# Mutating a nanobody against a bacterial ABC transporter ATP-binding protein

The starting nanobody covered a mostly helical surface of its target, the ATP-binding protein of a bacterial amino acid ABC transporter. Charged and hydrophobic side chains lie side by side there. Every structure and outcome here was computed, and none was confirmed by experiment.

Target: MEAIENHEDFNKGRCADHFSESEPILEIQHLGKKFGDNLVLLDIDFKTYPRDVICIIGASGSGKSTLLRCINMLETPSSGLVLHRGKHIPATGAHTADYRSKVGMVFQQFNLFSNLTVLDNCMLGLRKILKLPKNEARARSIKYLMKVGMAPYINAKPHQLSGGQQQRVAIARALSMEPEVLLFDEPTSALDPEMVGEVLDVMRALAKEGLTMIIVTHEMAFARDVSTRTVFMDQGIIVEDERPEVLFTRPREERTKEFLTRFMAH

Starting nanobody: QVQLQESGGGLVQPGGSLRLSCAASGSISSENIMGWYRQVPGKERELVATINSSGGTIFADSARGRFTISRGNAKNTVYLQMNNLKPEDTAVYYCWSVSLRIGSPDTWGQGTQVTVSS

Here is the predicted structure of the unmutated complex.
């Protein structure tokens, strides 16, 4: 109980004049996922609190991206519950669509619409989901494109951009919805090495600003230096969920130690 | 607690020029984006130009080449120089400012009328 609350979020009912008690924004209860007979997530219990920066690490095939996609409801859980601020999110319905507007996602492969400009990619959710008037959607899109350094390219189409530039646009698109949580699914894995730093710098700035983030990544230096929690997954379970200074220097679980020894040696 | 005050509007003949000014009071950061929108009665507000804290600018297509935007020395003032004005530029012009922090609200001025007619 107290482990999560030691990062300035004390138990409910304590004095609130200097600190807020926080309830989880997202809670995953006994989540399982299978594809046919292939059981990818076994039994995941997981909570996300306001201002958390959670990096999920682990070997390929450990279920990291599947977990993220179940949280975003792009994949329907086979069992278990996803709760948003204490309310169960069903697989479909109007409540689920509202939930998705509050939980943004940045994909490994960008997922920009190739026939739309940078500006129009950012405006789409604002116009169709949030129903903002056109000029309000434009102003808000420009704000977030400026935030990620892509404002000079508002009239460009995705094929005119580097992978790093496309990913910064994808981040701006997600931010323009002003989400409660932003999910990143291997945001640098498809990028040339020289472009990785641009994207990580944007993410670092967002973390510093206090955005709640859940990041599936292989960037161990980023996880160590930026996260408030690092989560190690292996073979469909969460093996360890700790502060990065604990996990990276004195991990409690042998599987975590073995992973870090092998991965950090490279 | 932040207020924006426009000035410099008025009546001008086609082909003429006007310079709009916007002064921010209160706690507007020099890091804010500032700019101008305009609204013709019965239509939605549309972007005219913006300028960020580093001096980077964005212009609507209708303004490109005819208008320039700049910030004053203290960066709490923004100017819109409008040249070669046309009747279709007739509108209420609003100063606009926003912090780049996620979720920060826009701030709008009261507006100043620009009328381009013979």
């Amino acid at each position: 109980m107290e482990a999560i609350e030691n990062h300035e979020d004390f138990n409910k009912g304590r004095c609130a004049d200097h600190f807020s008690e926080s309830e989880p924004i997202l809670e995953i209860q006994h989540l399982g996922k299978k594809f046919g007979d292939n059981l990818v997530l076994l039994d995941i219990d997981f909570k996300t609190y306001p201002r958390d920066v959670i990096c999920i690490i682990g070997a390929s095939g450990s279920g990291k991206s599947t977990l993220l996609r179940c949280i975003n409801m792009l994949e329907t859980p086979s069992s278990g519950l996803v709760l948003h601020r204490g309310k169960h999110i069903p697989a479909t319905g109007a409540h689920t669509a509202d939930y998705r507007s509050k939980v943004g996602m940045v994909f490994q492969q960008f997922n920009l619409f190739s026939n739309l400009t940078v500006l129009d990619n950012c405006m789409l959710g604002l116009r169709k989901i949030l129903k903002l008037p056109k000029n309000e959607a434009r102003a808000r899109s420009i704000k977030y494109l400026m935030k990620v350094g892509m404002a000079p390219y508002i009239n460009a189409k995705p094929h005119q951009l580097s992978g790093g530039q496309q990913q910064r646009v994808a981040i701006a698109r997600a931010l323009s919805m002003e989400p409660e949580v932003l999910l990143f699914d291997e945001p640098t894995s498809a990028l040339d090495p020289e472009m990785v730093g641009e994207v990580l710098d944007v993410m670092r700035a967002l973390a510093k600003e206090g955005l709640t983030m859940i990041i599936v990544t292989h960037e161990m230096a980023f996880a160590r230096d930026v996260s408030t929690r690092t989560v190690f997954m292996d073979q469909g379970i969460i093996v360890e969920d700790e502060r990065p200074e604990v996990l990276f220097t004195r991990p409690r679980e042998e599987r975590t130690k073995e992973f870090l020894t092998r991965f950090m040696a490279h | 607690q932040v207020q924006l005050q426009e000035s410099g509007g008025g009546l001008v003949q086609p082909g003429g020029s006007l310079r709009l000014s916007c002064a921010a009071s209160g706690s507007i950061s020099s890091e804010n984006i500032m700019g101008w929108y305009r609204q013709v009665p019965g239509k939605e507000r549309e972007l005219v130009a913006t300028i960020n804290s580093s001096g980077g600018t964005i212009f609507a297509d209708s303004a490109r080449g005819r208008f320039t935007i700049s910030r004053g020395n203290a960066k709490n003032t923004v100017y819109l120089q409008m040249n070669n004005l046309k009747p279709e530029d007739t509108a209420v012009y609003y100063c606009w400012s926003v912090s780049l922090r996620i979720g920060s609200p826009d701030t709008w001025g009261q507006g100043t009328q620009v009328t381009v007619s013979s």

Numbering is sequential along each chain, not by an antibody scheme. Initially, the binder's CDR3 ran across target K143, Y144 and K147 and reached L175, E209 and L211. Binder I33 and I58 met target M146, and framework Y37 met target A139.

## Trial 1: G103N

Relative to the starting design, G103N was a regression in predicted binding. The CDR3 glycine had made a backbone hydrogen bond to target Y144, and with asparagine the binder could not be placed reliably. This version of the loop may have needed glycine's flexibility. The starting sequence remained the working design.

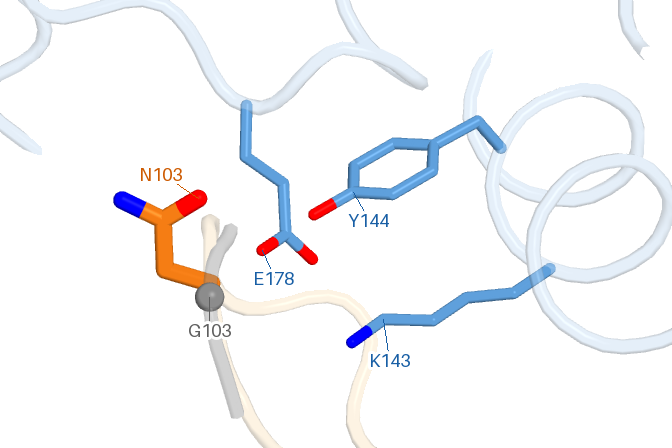
G103N near target K143, Y144 and E178, with the old side chain gray, the new one orange and target residues blue. The close-ups each come from a single predicted structure, whose polar contacts are dashed; only those that persist from model to model count as bonds in the text.

## Trial 2: I33V/G56V/I102L/G103N

For predicted binding, I33V/G56V/I102L/G103N was beneficial, and it became the working design. In CDR1, V33 kept the contact with target M146, while in CDR2, V56 grazed M146 and A151 where glycine had made no steady contact. L102 traded target Y144 for L206, staying against K147, L175, E209 and L211 and keeping its backbone hydrogen bond to E209. N103 preserved the bond to Y144 and also met E178.

Leucine may suit this partly hydrophobic site, but no single mutation can be credited. G103N had fared worse alone, so its effect seems to depend on context.

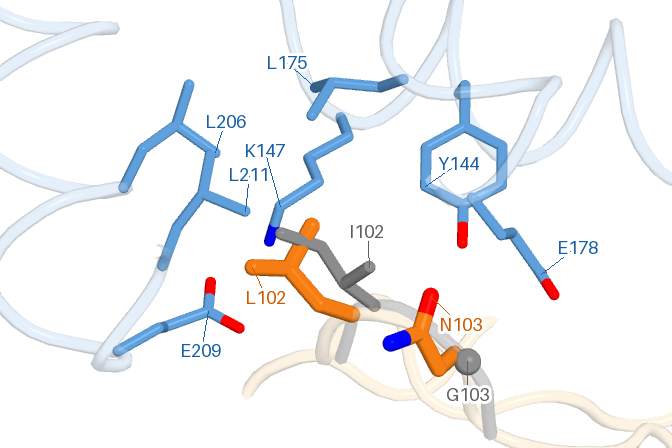
I102L and G103N with target Y144, K147, L175, E178, L206, E209 and L211.

## Trial 3: N103D

N103D was evaluated next, and the prediction was unfavorable. Asparagine had lain against target E178 and bonded to Y144 through its backbone; aspartate left the complex uncertain. A negative charge beside that glutamate was plausibly repelled. N103 stayed.

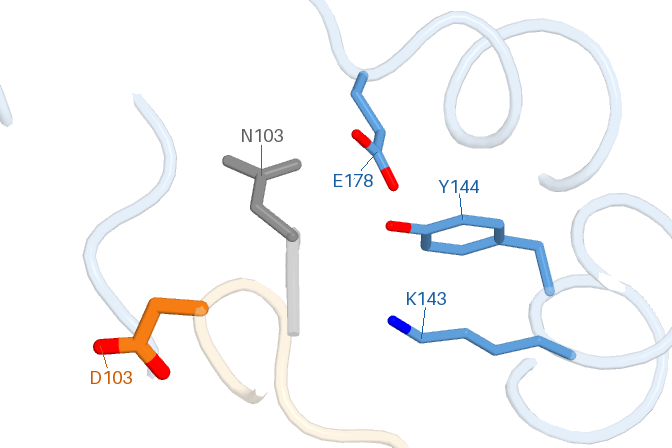
N103D with target K143, Y144 and E178.

## Trial 4: L100F/L102F

The bottom line on L100F/L102F was much poorer predicted binding, and both leucines were kept. L100 had rested against target K143 and M146, with a backbone hydrogen bond to K147, while L102 sat among the target's leucines. The variant had no dependable placement. The rigid rings may have crowded CDR3, though either could be responsible.

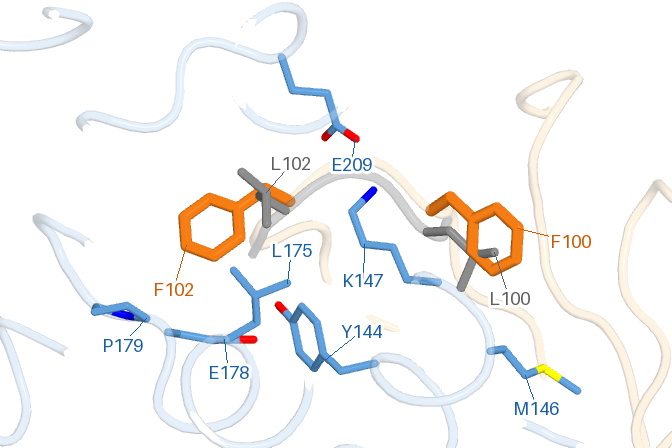
L100F/L102F laid onto the earlier pose, with target Y144, M146, K147, L175, E178, P179 and E209.

## Trial 5: L102W/S104W

With L102W/S104W, predicted binding deteriorated sharply from the working design, which was retained. The mutations replaced the leucine against target L175, L206 and L211 and the serine whose backbone bonded to K143. No convincing complex emerged, perhaps because the loop could not accommodate so much bulk.

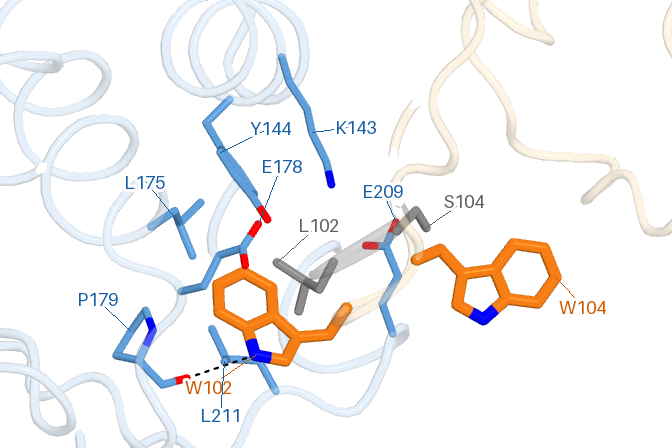
L102W/S104W with target K143, Y144, L175, E178, P179, E209 and L211.

## Trial 6: I28L

Predicted affinity improved after I28L, which was carried forward. Neither residue at this CDR1 position touched the target steadily. Binder L100 regained a contact with target K147 that it had lost in trial 2, but any link to the mutation would be indirect.

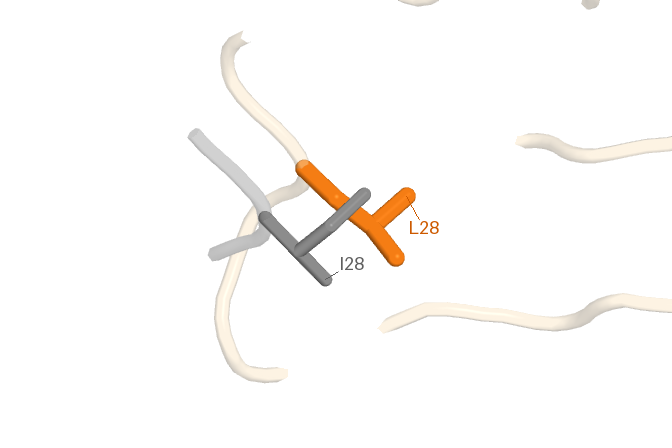
I28L, with no target residue close enough to draw.

## Trial 7: S99L/L102W

S99L/L102W was a large predicted regression and was dropped. S99 had only brushed target K143, whereas L102 had extensive contacts, and the variant could not be positioned with confidence. Tryptophan at 102 was shared with trial 5, suggesting that it is too large, although it was never tested alone.

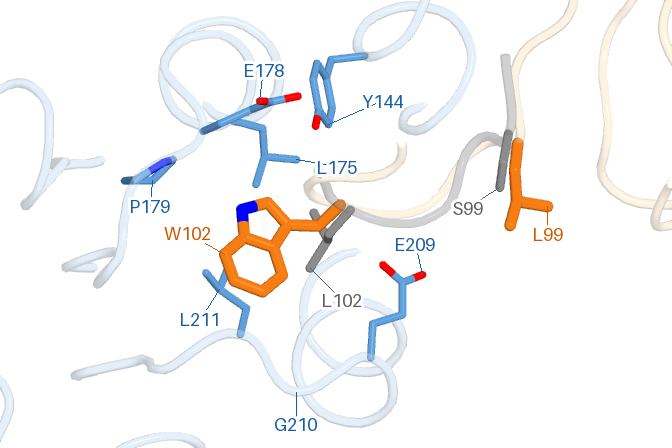
S99L/L102W with target Y144, L175, E178, P179, E209, G210 and L211.

## Trial 8: S29P

S29P was beneficial for predicted binding and joined the working design. Position 29 had no steady target contact before or after, so contacts do not explain the gain. Proline restricts the backbone and may have steadied CDR1.

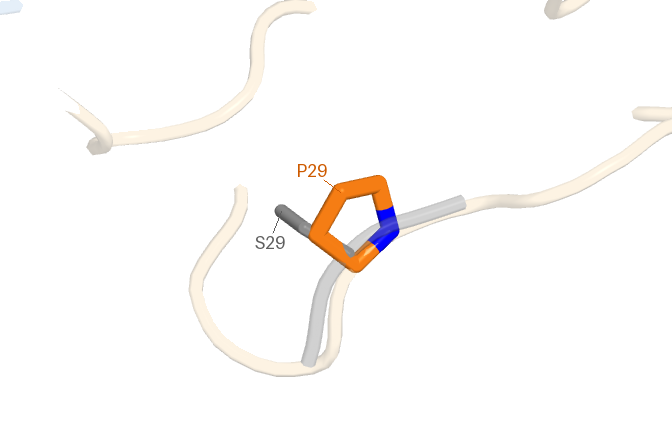
S29P, with no target residue near enough to show.

## Trial 9: S99I/L102F

The computed call on S99I/L102F was unfavorable, and the working design stood. I99, like serine, made only glancing contact with target K143. F102 kept the backbone bond to E209 and touched L175 and L211, but exchanged K147 and L206 for Y144, E178 and P179. Binder R101 gained contact with target E209, and N103 lost E178. The ring could therefore be accommodated, but seemingly sat less well than leucine.

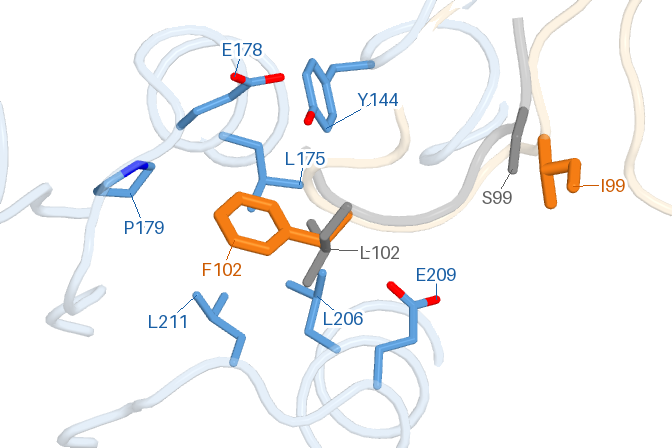
S99I/L102F with target Y144, L175, E178, P179, L206, E209 and L211.

## Trial 10: V56I/S104G

V56I/S104G came down to far poorer predicted binding, and neither mutation was kept. V56 had been resting on target P152, and S104 had been hydrogen bonded to K143. The variant's position was unresolved. Crowding by isoleucine or loosening of CDR3 by glycine could each account for this.

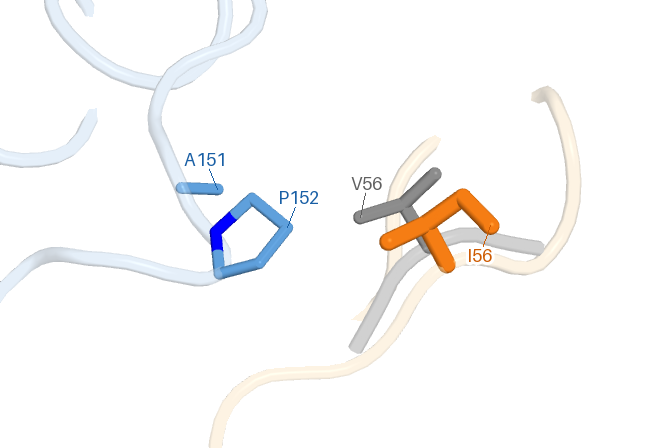
V56I laid onto the earlier pose, with target A151 and P152.

## Trial 11: S30R/S53T

With S30R/S53T, predicted binding improved, giving a new working design. Neither position 30 in CDR1 nor 53 in CDR2 held a steady target contact with the old or new residue, leaving the gain unexplained.

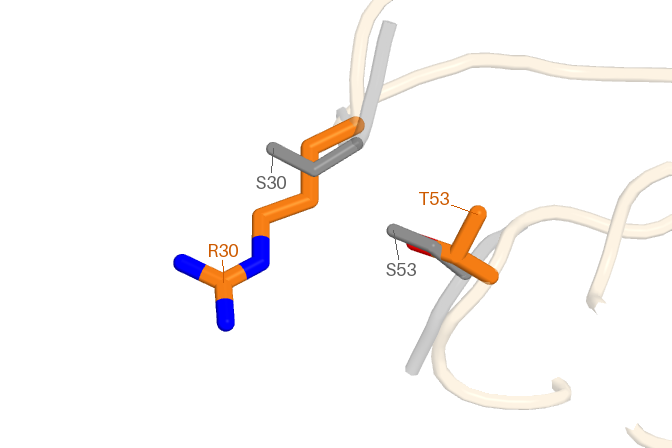
S30R/S53T, with no target residue within drawing range.

## Trial 12: V98W/S104E

Modelled affinity improved after V98W/S104E, and both were carried forward. V98 had touched only target K143, whereas W98 spanned K143, Y144 and K147. A broad aromatic ring suits tyrosine and the long hydrocarbon stems of lysines. E104 gave up serine's backbone bond to K143 and made no steady contact, so the tryptophan is the likelier contributor, though it was not isolated.

Elsewhere, binder L47 gained target A139, V56 gained A151, and the F59 backbone bonded to R138. Binder I58, W96 and L100 lost target M146, A139 and K143, respectively.

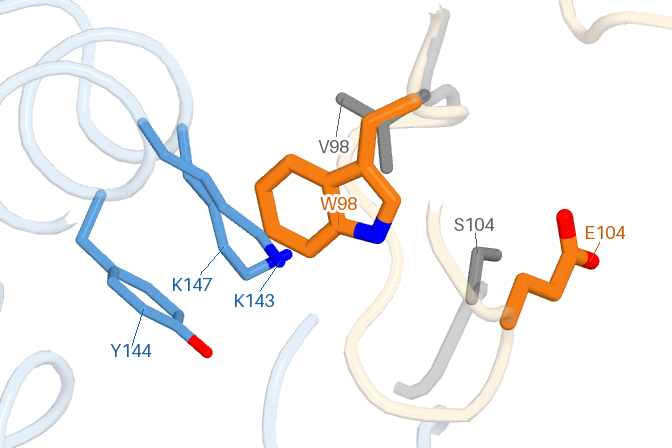
V98W/S104E with target K143, Y144 and K147, the old binder laid onto the new pose.

## Trial 13: D106Q

D106Q marked a steep regression in predicted binding, so aspartate stayed. In the working design, this CDR3 residue formed a salt bridge with target K143. Neutral glutamine merely skimmed K143, N6 and H7. Binder W96 lost target K143, W98 lost Y144 and N52 lost M146, while E46 gained a hydrogen bond to N135. As a single mutation, this suggests that the charge pair helps hold the neighboring contacts in place.

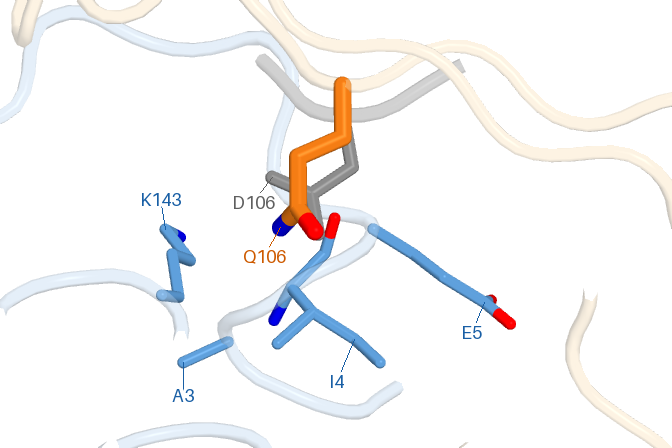
D106Q with target A3, I4, E5 and K143.

## Trial 14: V56G/I58V/F59L/D106K

V56G/I58V/F59L/D106K was highly detrimental to predicted binding and was discarded. V56 had covered target M146, A151 and P152, I58 had met I142, A151 and I154, and the F59 backbone had bonded to R138. No reliable complex remained. The mutations trimmed hydrophobic CDR2 side chains and put a positive charge where D106 had paired with target K143; either could have been costly.

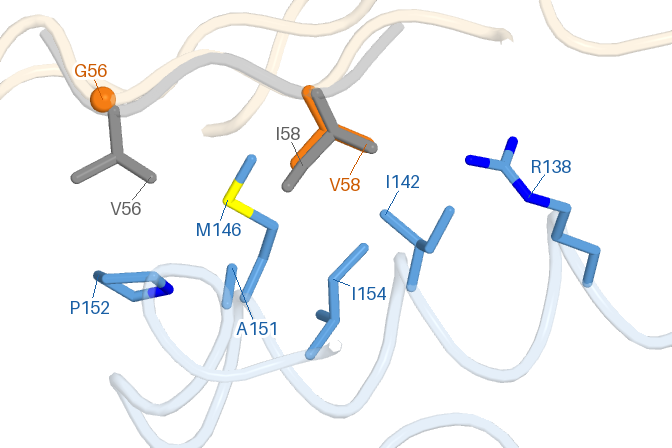
V56G and I58V laid onto the earlier pose, with target R138, I142, M146, A151, P152 and I154.

## Trial 15: W98V/R101S

The prediction for W98V/R101S was unfavorable, and the working design was unchanged. V98 kept target K143 but lost Y144 and K147. R101 had lain against target E209, whereas S101 made a backbone bond to K143. Several shifts from trial 12 also reversed, including the gain of binder L47 on target A139. This supports a role for W98, although losing the arginine may have contributed.

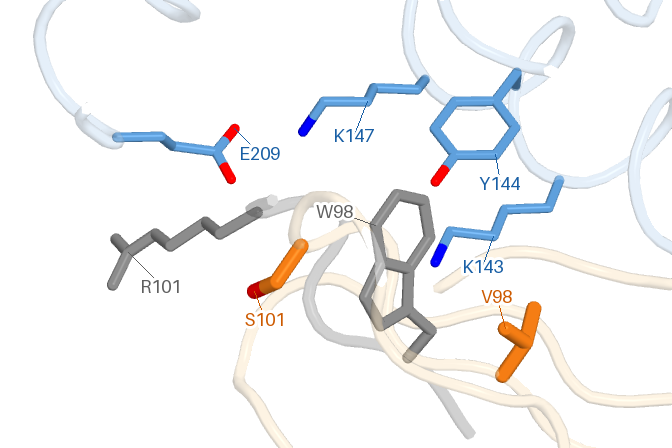
W98V/R101S with target K143, Y144, K147 and E209.

## Trial 16: L100F/D106N

The upshot of L100F/D106N was much weaker predicted binding, and it was not kept. L100 had contacted target M146 and K147, and D106 had paired with K143. The variant found no trustworthy placement. Losing the charge could suffice, given trial 13, but L100F was also present in the decline of trial 4.

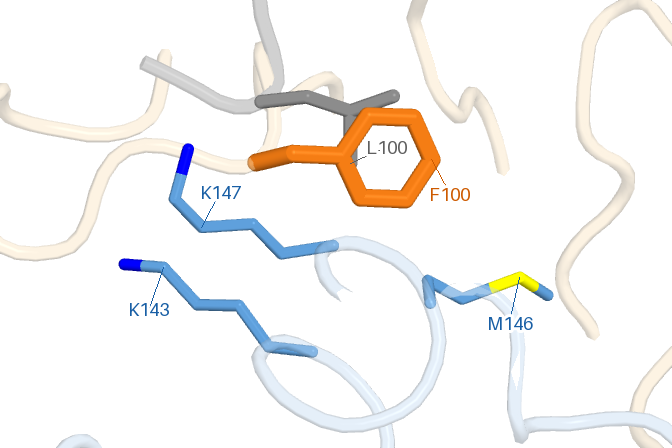
L100F laid onto the earlier pose, with target K143, M146 and K147.

## What this target wants from a binder

The best design came from trial 12 and carried I28L/S29P/S30R/I33V/S53T/G56V/V98W/I102L/G103N/S104E. Its predicted binding was far better than the start's, with a confidently modelled interface.

Final nanobody: QVQLQESGGGLVQPGGSLRLSCAASGSLPRENVMGWYRQVPGKERELVATINTSGVTIFADSARGRFTISRGNAKNTVYLQMNNLKPEDTAVYYCWSWSLRLNEPDTWGQGTQVTVSS

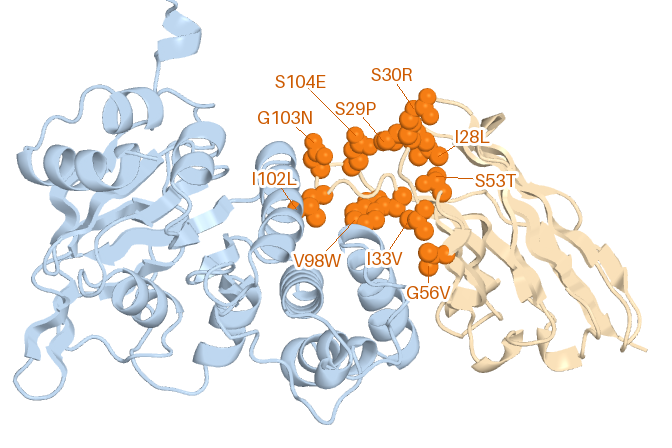
The final complex, with the target pale blue, the binder pale orange and side chains that differ from the start as orange spheres.

In CDR3, the predictions favor an acidic residue at 106 to pair with target K143, and a broad aromatic at 98 across K143, Y144 and K147. They favor leucine at 100, against target M146 and K147, and at 102, against K147, L206 and L211, with backbone hydrogen bonds to K147 and E209, respectively. Beside this loop, the favored design placed aliphatic residues at 33, 47, 56 and 58 over the target's hydrophobic patch of A139, I142, M146, A151, P152 and I154. Mutations without direct contacts, particularly in CDR1, also helped for unclear reasons.

The predictions argue against removing the negative charge at 106 or adding one at 103, near target E178. Every variant with an aromatic at 100 or 102 also fared worse, though each carried another mutation.